Side-chain substitutions at a minibinder–acetyltransferase interface

The starting design was a three-helix minibinder of 68 residues, set against a loop and neighbouring helices of UDP-4-amino-4,6-dideoxy-N-acetyl-beta-L-altrosamine N-acetyltransferase from an unclassified Candidatus Omnitrophota organism. All structures and binding outcomes described here were computed, and none was measured.

Target sequence: MPNLKKNIKLKEGVTLKNFINLTPKETEMVRAWRNNSSIKKWMYKSHIISAREHAEFVNKLGEKSCKFCWVIKNKNEEYIGVIILDRVDLCNKNAYLGIYRNPYSKSLCSTLSLGKIILGLAFNIAGLHTLKLEVFEDNDKASRFYRRIGFRKEGRLRNFVYKDKKRKDVIIMGILNKEKARLGS

Starting binder sequence: MKISEEEFRELLEELLRKARRFKASESDEDEEELVKLGRLIVKRADAAGQEEYVQIVLHTVYNAQGLN

Predicted starting complex, target first:
């Protein structure tokens, strides 16, 4: 059984620092990222997340076994974003991906390098067979990004979320472990 | 050290050209050229304290990549 409650070293000097191991300053940093309008716009929850709400969330991560959150640090020790494995099922070897960037980062990286981080975590570290994600139907940019990594559309959840005074459809996308080689071709 | 308004306009025009090329091709090679130029401009602008230029370049590249 992989230990997903730890910090993880990946290739090319990339590290994933688990939320349960963040300093108070780093915890506030991540909350500020999540509350940034460009990030919050695409999340299910639309309200500003308070320090108390965030602390309670992090405390639950220490207890729960099916959601895991990391800050991504590059080889230059820069914080570039957050990656999440949610609803992890180690019996069936599947999970859902969450990811958002540091909106204040001055680091630029390619889709290839981000894809390697995502697939390396899910398939090489966590040992999953299947990785899914949920994206709003009108988030064309994110959908293009996931498609370039190798995710394929698998379904549509009609009127799944109420946000900004309207119902929104959610697209389900997925990728299989055996398909990860497409990223490196 | 500082990037002049004229030079920045020229650099940004080139960056936008690469962004449009990448958006049309979706190729790794075009993305790499876009990211390489973006990094160069950000490094120079950041070193010179020209934060407005830094943000314009970052937004341009992120928008082309679909990153938010």
């Amino acid at each position: 059984m992989p230990n997903l409650k730890k910090n993880i070293k990946l290739k090319e000097g990339v590290t994933l620092k688990n939320f349960i191991n963040l300093t108070p300053k780093e915890t506030e940093m991540v909350r500020a990222w999540r509350n940034n309008s460009s990030i919050k716009k695409w999340m299910y929850k639309s309200h500003i997340i308070s320090a108390r709400e965030h602390a309670e969330f992090v405390n639950k991560l220490g207890e729960k076994s099916c959601k895991f959150c990391w800050v991504i640090k590059n080889k230059n020790e820069e914080y570039i974003g957050v990656i999440i494995l949610d609803r992890v099922d180690l019996c069936n070897k599947n999970a859902y991906l969450g990811i958002y960037r540091n909106p204040y980062s001055k680091s630029l990286c390619s889709t290839l390098s981000l894809g390697k981080i995502i697939l390396g975590l899910a398939f090489n570290i966590a040992g999953l067979h299947t990785l899914k994600l949920e994206v709003f139907e009108d988030n064309d940019k994110a959908s293009r990004f996931y498609r370039r990594i190798g995710f394929r559309k698998e379904g549509r959840l009609r009127n799944f979320v109420y946000k900004d005074k309207k119902r929104k459809d959610v697209i389900i996308m997925g990728i299989l472990n055996k398909e990860k080689a497409r990223l490196g071709s | 050290m500082k990037i002049s308004e004229e030079e920045f306009r020229e650099l940004l025009e080139e960056l936008l050209r690469k962004a449009r090329r990448f958006k049309a091709s979706e190729s790794d090679e075009d993305e790499e050229e876009l990211v390489k130029l973006g990094r160069l401009i950000v490094k120079r602008a950041d070193a010179a304290g020209q934060e407005e230029y830094v943000q314009i370049v970052l937004h341009t590249v992120y928008n082309a990549q679909g990153l938010n």

The binder's second and third helices gathered Val35, Leu58, Val61 and Tyr62 around target Leu108, while its Asp46 and Glu51 formed salt bridges with target Lys106. Binder Phe22 rested on target Arg148, and Leu67, in the binder's tail, lay against target Leu114 and Phe145. Each round modified the best design so far, termed the baseline.

1. Binder Gln65 to Tyr was predicted to make binding far weaker. Tyrosine kept the hydrogen bond to the backbone of target Cys109 and added packing on Cys109 and Ser110, but binder Leu67 lost target Leu114. The bulky ring may have displaced the tail from its hydrophobic seat.

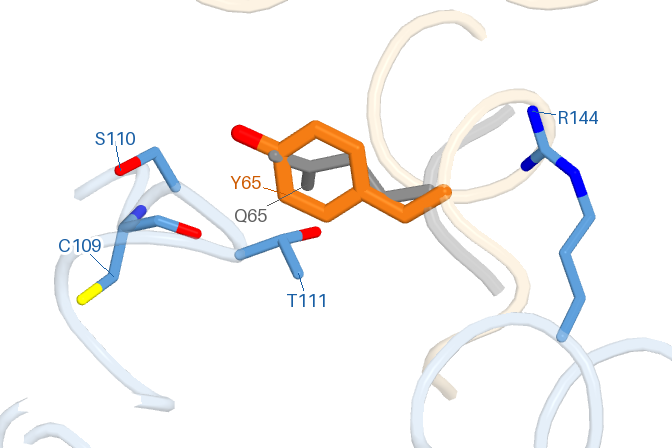
Gln65 to Tyr, with the old side chain gray, the new one orange, and target Cys109, Ser110, Thr111 and Arg144 blue. Only one of the repeated predictions is pictured each time, with dashes for its possible hydrogen bonds; the description keeps to bonds found in a majority of the models.

2. The Leu67 to Arg variant, modelled with the target, was seemingly a stronger binder and became the baseline. Arginine preserved the packing on target Leu114 and Phe145 and added a hydrogen bond to the Cys109 backbone. Its aliphatic stem probably stood in for leucine while its polar end reached a new partner.

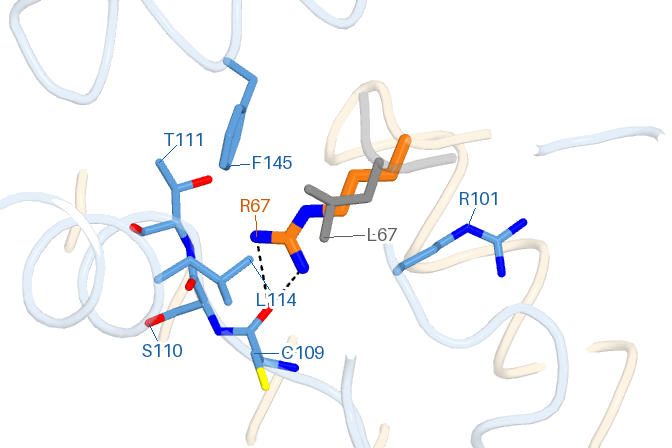
Leu67 to Arg beside target Cys109, Leu114 and Phe145.

3. Together, Leu12 to Ala, Ala47 to Glu and Tyr62 to Arg were likely neutral for predicted binding, and were not retained. Binder positions 12 and 47 had no persistent target contact before or after. Arg62 kept tyrosine's packing on target Leu108 and bonded to the backbone of Ser105 and Ser107, but approached the similarly charged Arg101. The individual effects could not be separated.

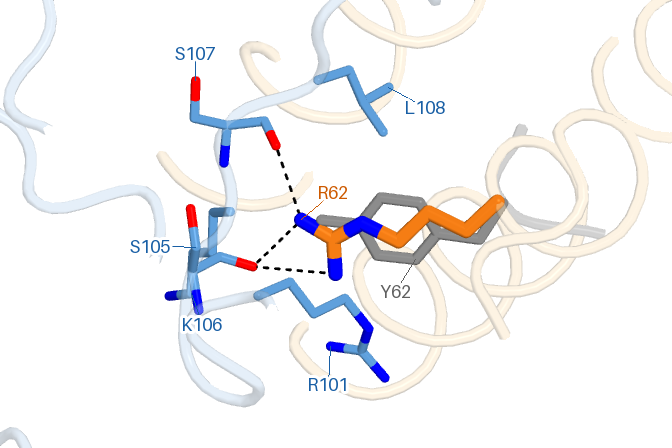
Tyr62 to Arg beside target Arg101, Ser105, Ser107 and Leu108.

4. The Ala64 to Pro variant was expected to bind far worse. Alanine had only grazed target Arg144, and proline made no stable contact. Nearby, binder Gln65 and Asn68 lost their hydrogen bonds to target Cys109 and Arg101, and binder Arg67 left target Leu114. Proline lacks the amide hydrogen needed for helical bonding and probably distorted the end of the third helix.

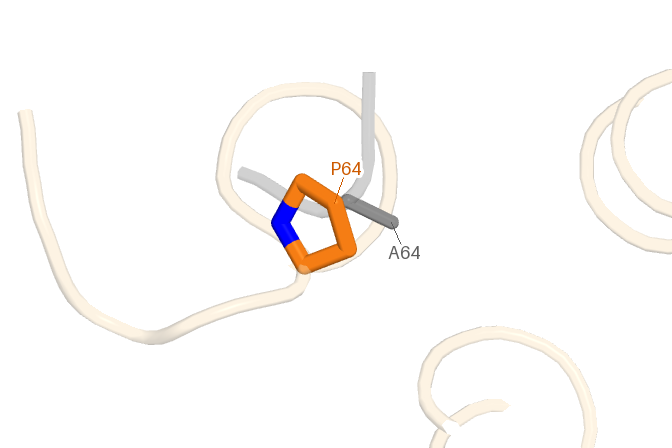
Ala64 to Pro, with no target residue near enough to be drawn.

5. The computed verdict on Phe22 to His was essentially no change, and phenylalanine stayed. Packing against target Arg148 gave way to a hydrogen bond with the same residue, suggesting an exchange of interactions of similar worth.

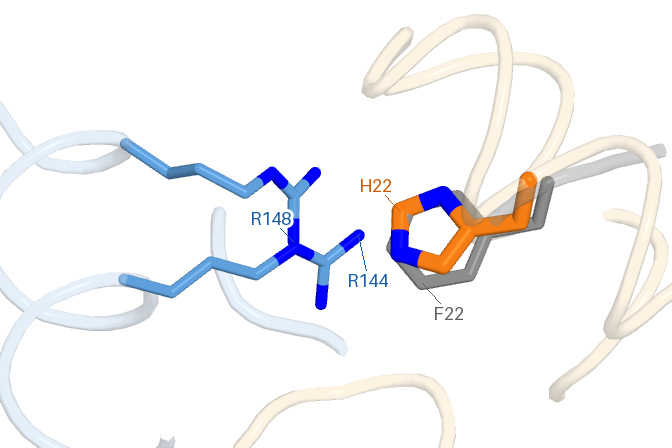
Phe22 to His beside target Arg144 and Arg148.

6. Val35 to Leu, Thr60 to Ile and Arg67 to Leu were together predicted to strengthen binding, and all entered the baseline. Binder residue 35 shifted from target Leu108 and Cys109 to Ser110, while binder residue 60 still made no lasting contact. The restored Leu67 gave up the bond to target Cys109 but held Leu114 and Phe145. No single substitution could be credited, and the gain did not show that leucine surpassed arginine at position 67.

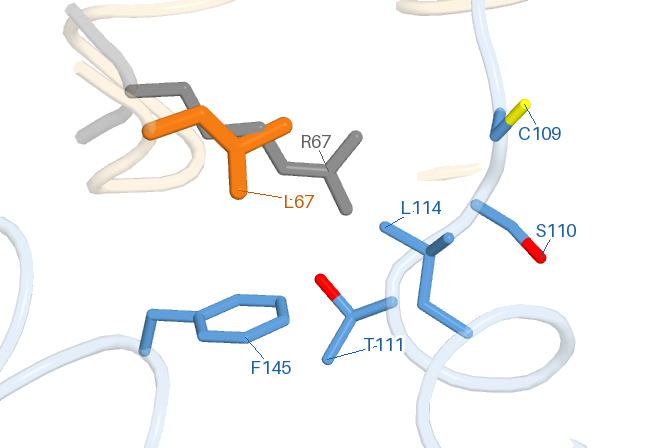
Arg67 to Leu beside target Cys109, Leu114 and Phe145.

7. In the modelled complex, the Val54 to Gly variant appeared to be a weaker binder. Valine had packed against target Lys106, and glycine had no side chain to replace that contact. Its flexibility may also have loosened the third helix.

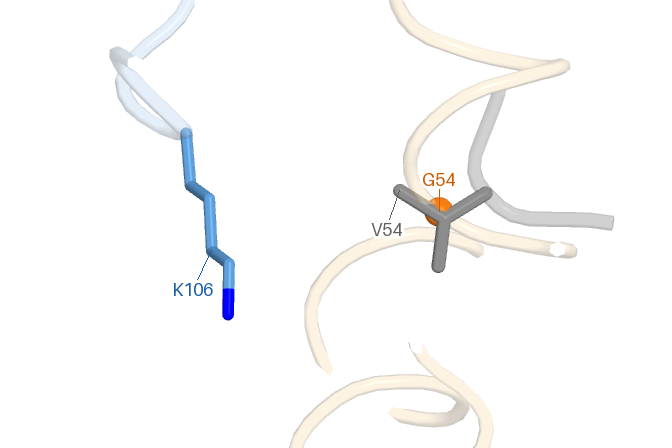
Val54 to Gly beside target Lys106.

8. Combining Gly38 to Leu, Asn63 to Glu and Gly66 to Phe was likely a large setback for predicted binding. All three new side chains found target partners: leucine met Leu108, glutamate formed a salt bridge with Lys141, and phenylalanine lay on Lys141 and Arg144. However, binder Arg39 lost its packing and hydrogen bond with target Leu108, and binder residues 63 and 64 lost backbone bonds to target Arg144. Bulk at the two glycine sites may have crowded the interface, although no substitution was tested alone.

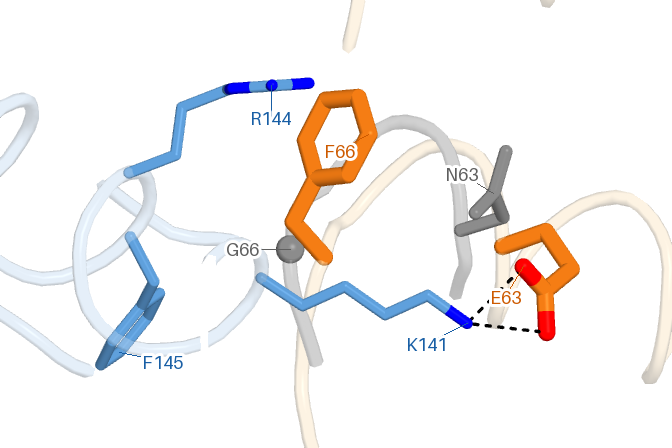
Gly66 to Phe and Asn63 to Glu beside target Lys141, Arg144 and Phe145.

9. With Tyr62 to Arg alone, the design was expected to bind better, and it became the baseline. Arginine gave up tyrosine's packing on target Leu108, kept the contacts with Arg101 and the Ser105 backbone, and added a bond to the Ser107 backbone. Binder Leu35 also gained target Leu108 and Cys109. These gains apparently outweighed repulsion from target Arg101. In round 3, the accompanying substitutions or the different baseline may have masked the benefit.

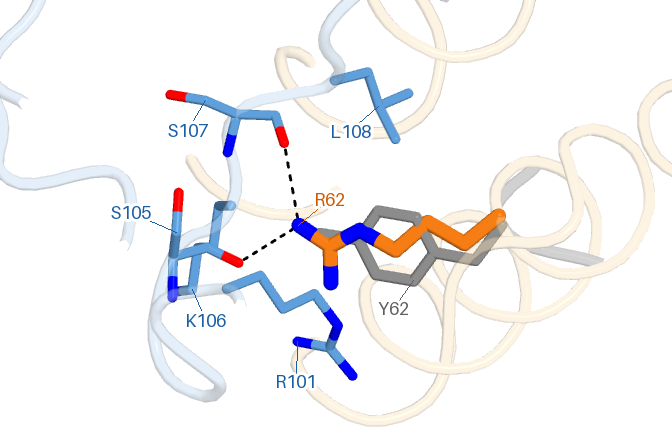
Tyr62 to Arg beside target Arg101 and the loop from Ser105 to Leu108.

10. The computed result for Phe22 to Asn, Glu51 to Gln and Leu58 to Tyr was a large loss. Asn22 traded packing on target Arg148 for a hydrogen bond, and Gln51 reduced the salt bridge with target Lys106 to a hydrogen bond. Tyr58 touched more of the target loop, but binder Arg62 lost target Ser105 and binder Leu67 lost target Leu114. Lost charge pairing and a disturbed fit could both have contributed.

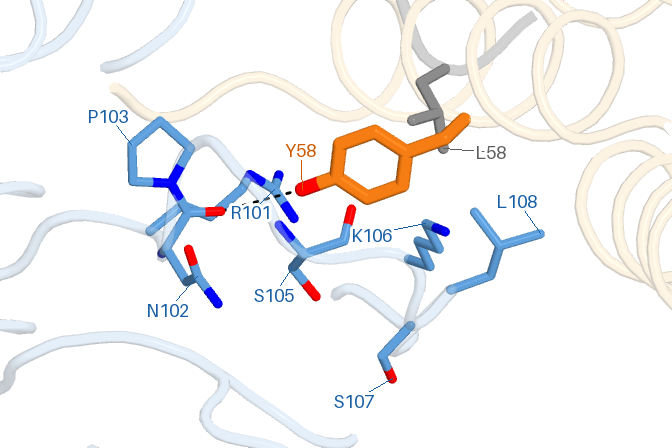
Leu58 to Tyr beside target Asn102 and the loop from Ser105 to Leu108.

11. Leu35 to Phe was predicted to weaken binding. The ring touched the same target residues as leucine, Leu108 through Ser110, but binder Glu31 lost its packing on target Ser110 and binder Leu67 left target Leu114. The site seemed to accommodate an aliphatic side chain more readily than a rigid ring.

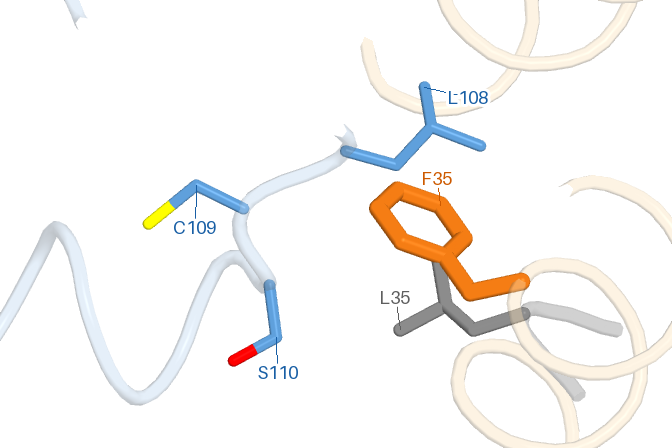
Leu35 to Phe beside target Leu108, Cys109 and Ser110.

12. Modelled against the target, the Leu58 to Gln variant seemed a far weaker binder. Packing on target Lys106 and Leu108 was replaced by a hydrogen bond to the Ser105 backbone, and the binder's tail again lost target Leu114. A polar amide was probably poor compensation for hydrophobic cover of the loop.

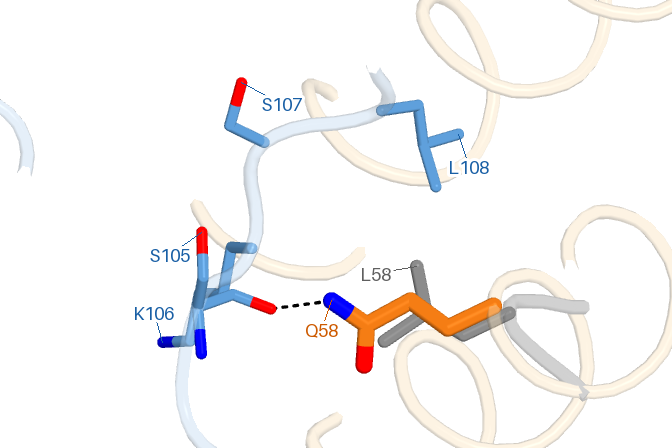
Leu58 to Gln beside target Ser105, Lys106, Ser107 and Leu108.

13. Glu31 to His, Arg62 to Ala and Ala64 to Trp together amounted to a severe predicted setback. The variant could not be placed reliably on the target, so its contacts were unknown. Removing the side chains that bonded to target Thr111, Ser105 and Ser107 was a plausible cause, as was the added bulk of tryptophan.

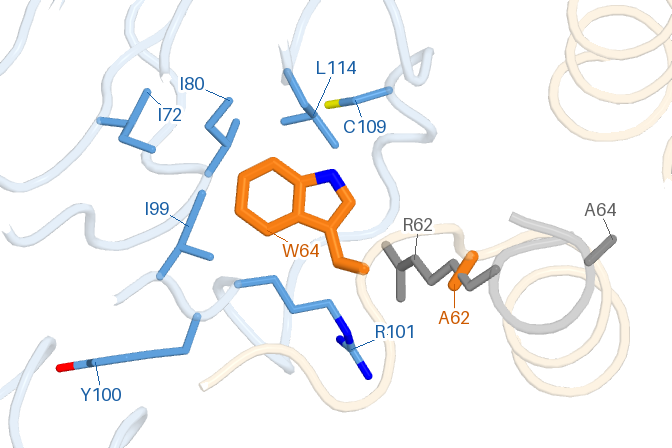
Ala64 to Trp and Arg62 to Ala, overlaid on the baseline pose, near target Ile99, Tyr100, Arg101, Cys109 and Leu114.

14. The Gln65 to Asp variant was expected to bind less well. Glutamine's hydrogen bond to the target Cys109 backbone disappeared, leaving only glancing contacts, and binder Leu35 lost target Leu108 and Cys109. Aspartate is shorter and lacks a side-chain donor, which probably prevented it from filling the same role.

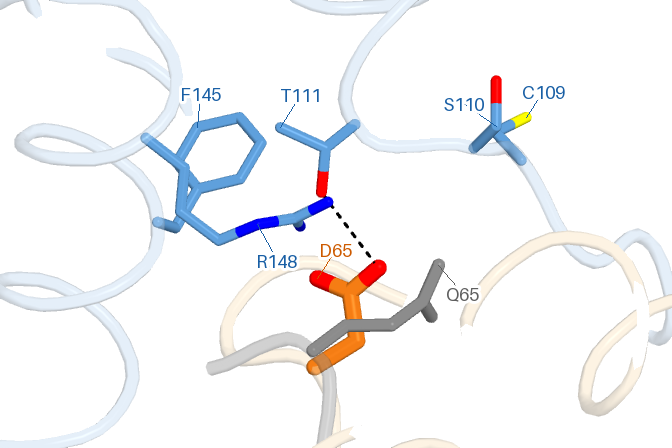
Gln65 to Asp beside target Cys109, Thr111 and Phe145.

15. The computed verdict on Asn68 to Asp was little change, and the baseline stood. The terminal residue lost its packing on target Trp42 and its backbone bond to Arg101. Binder Leu67 picked up a backbone bond to target Arg101, perhaps compensating.

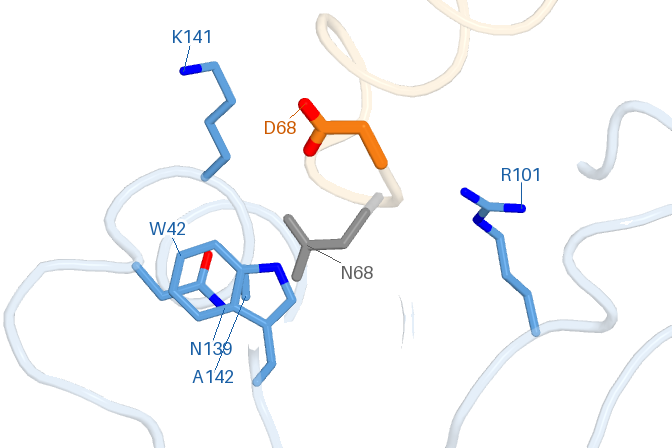
Asn68 to Asp beside target Trp42, Arg101 and Lys141.

The best design emerged from round 9 and carried Val35 to Leu, Thr60 to Ile and Tyr62 to Arg. It was predicted to bind far better than the starting design, with a confidently modelled interface.

Final binder sequence: MKISEEEFRELLEELLRKARRFKASESDEDEEELLKLGRLIVKRADAAGQEEYVQIVLHIVRNAQGLN

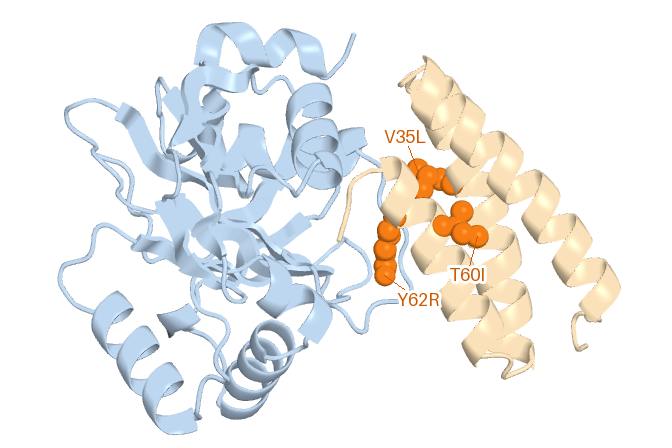
The final complex, with the target pale blue, the binder pale orange and the substituted side chains as orange spheres.

Overall, the predictions favored aliphatic packing around target Lys106 and Leu108, supplied by binder Leu35, Val54, Leu58 and Val61. They also favored long hydrogen-bond donors, binder Arg62 and Gln65, directed at the target loop's backbone. Binder position 67 accepted leucine or arginine, both of which packed on target Leu114 and Phe145, and every variant seen to lose the Leu114 contact fared worse. The best design kept binder Asp46 and Glu51 against target Lys106 and binder Glu31 against target Thr111, although their separate contributions were untested. Binder positions 22 and 68 tolerated histidine and aspartate, respectively.

The predictions disfavored aromatic rings at binder positions 35 and 65, glycine at 54, glutamine at 58, proline at 64 and aspartate at 65. Additional contacts were of little predicted value when they came at the expense of the existing hold on the loop and its neighbouring hydrophobic patch.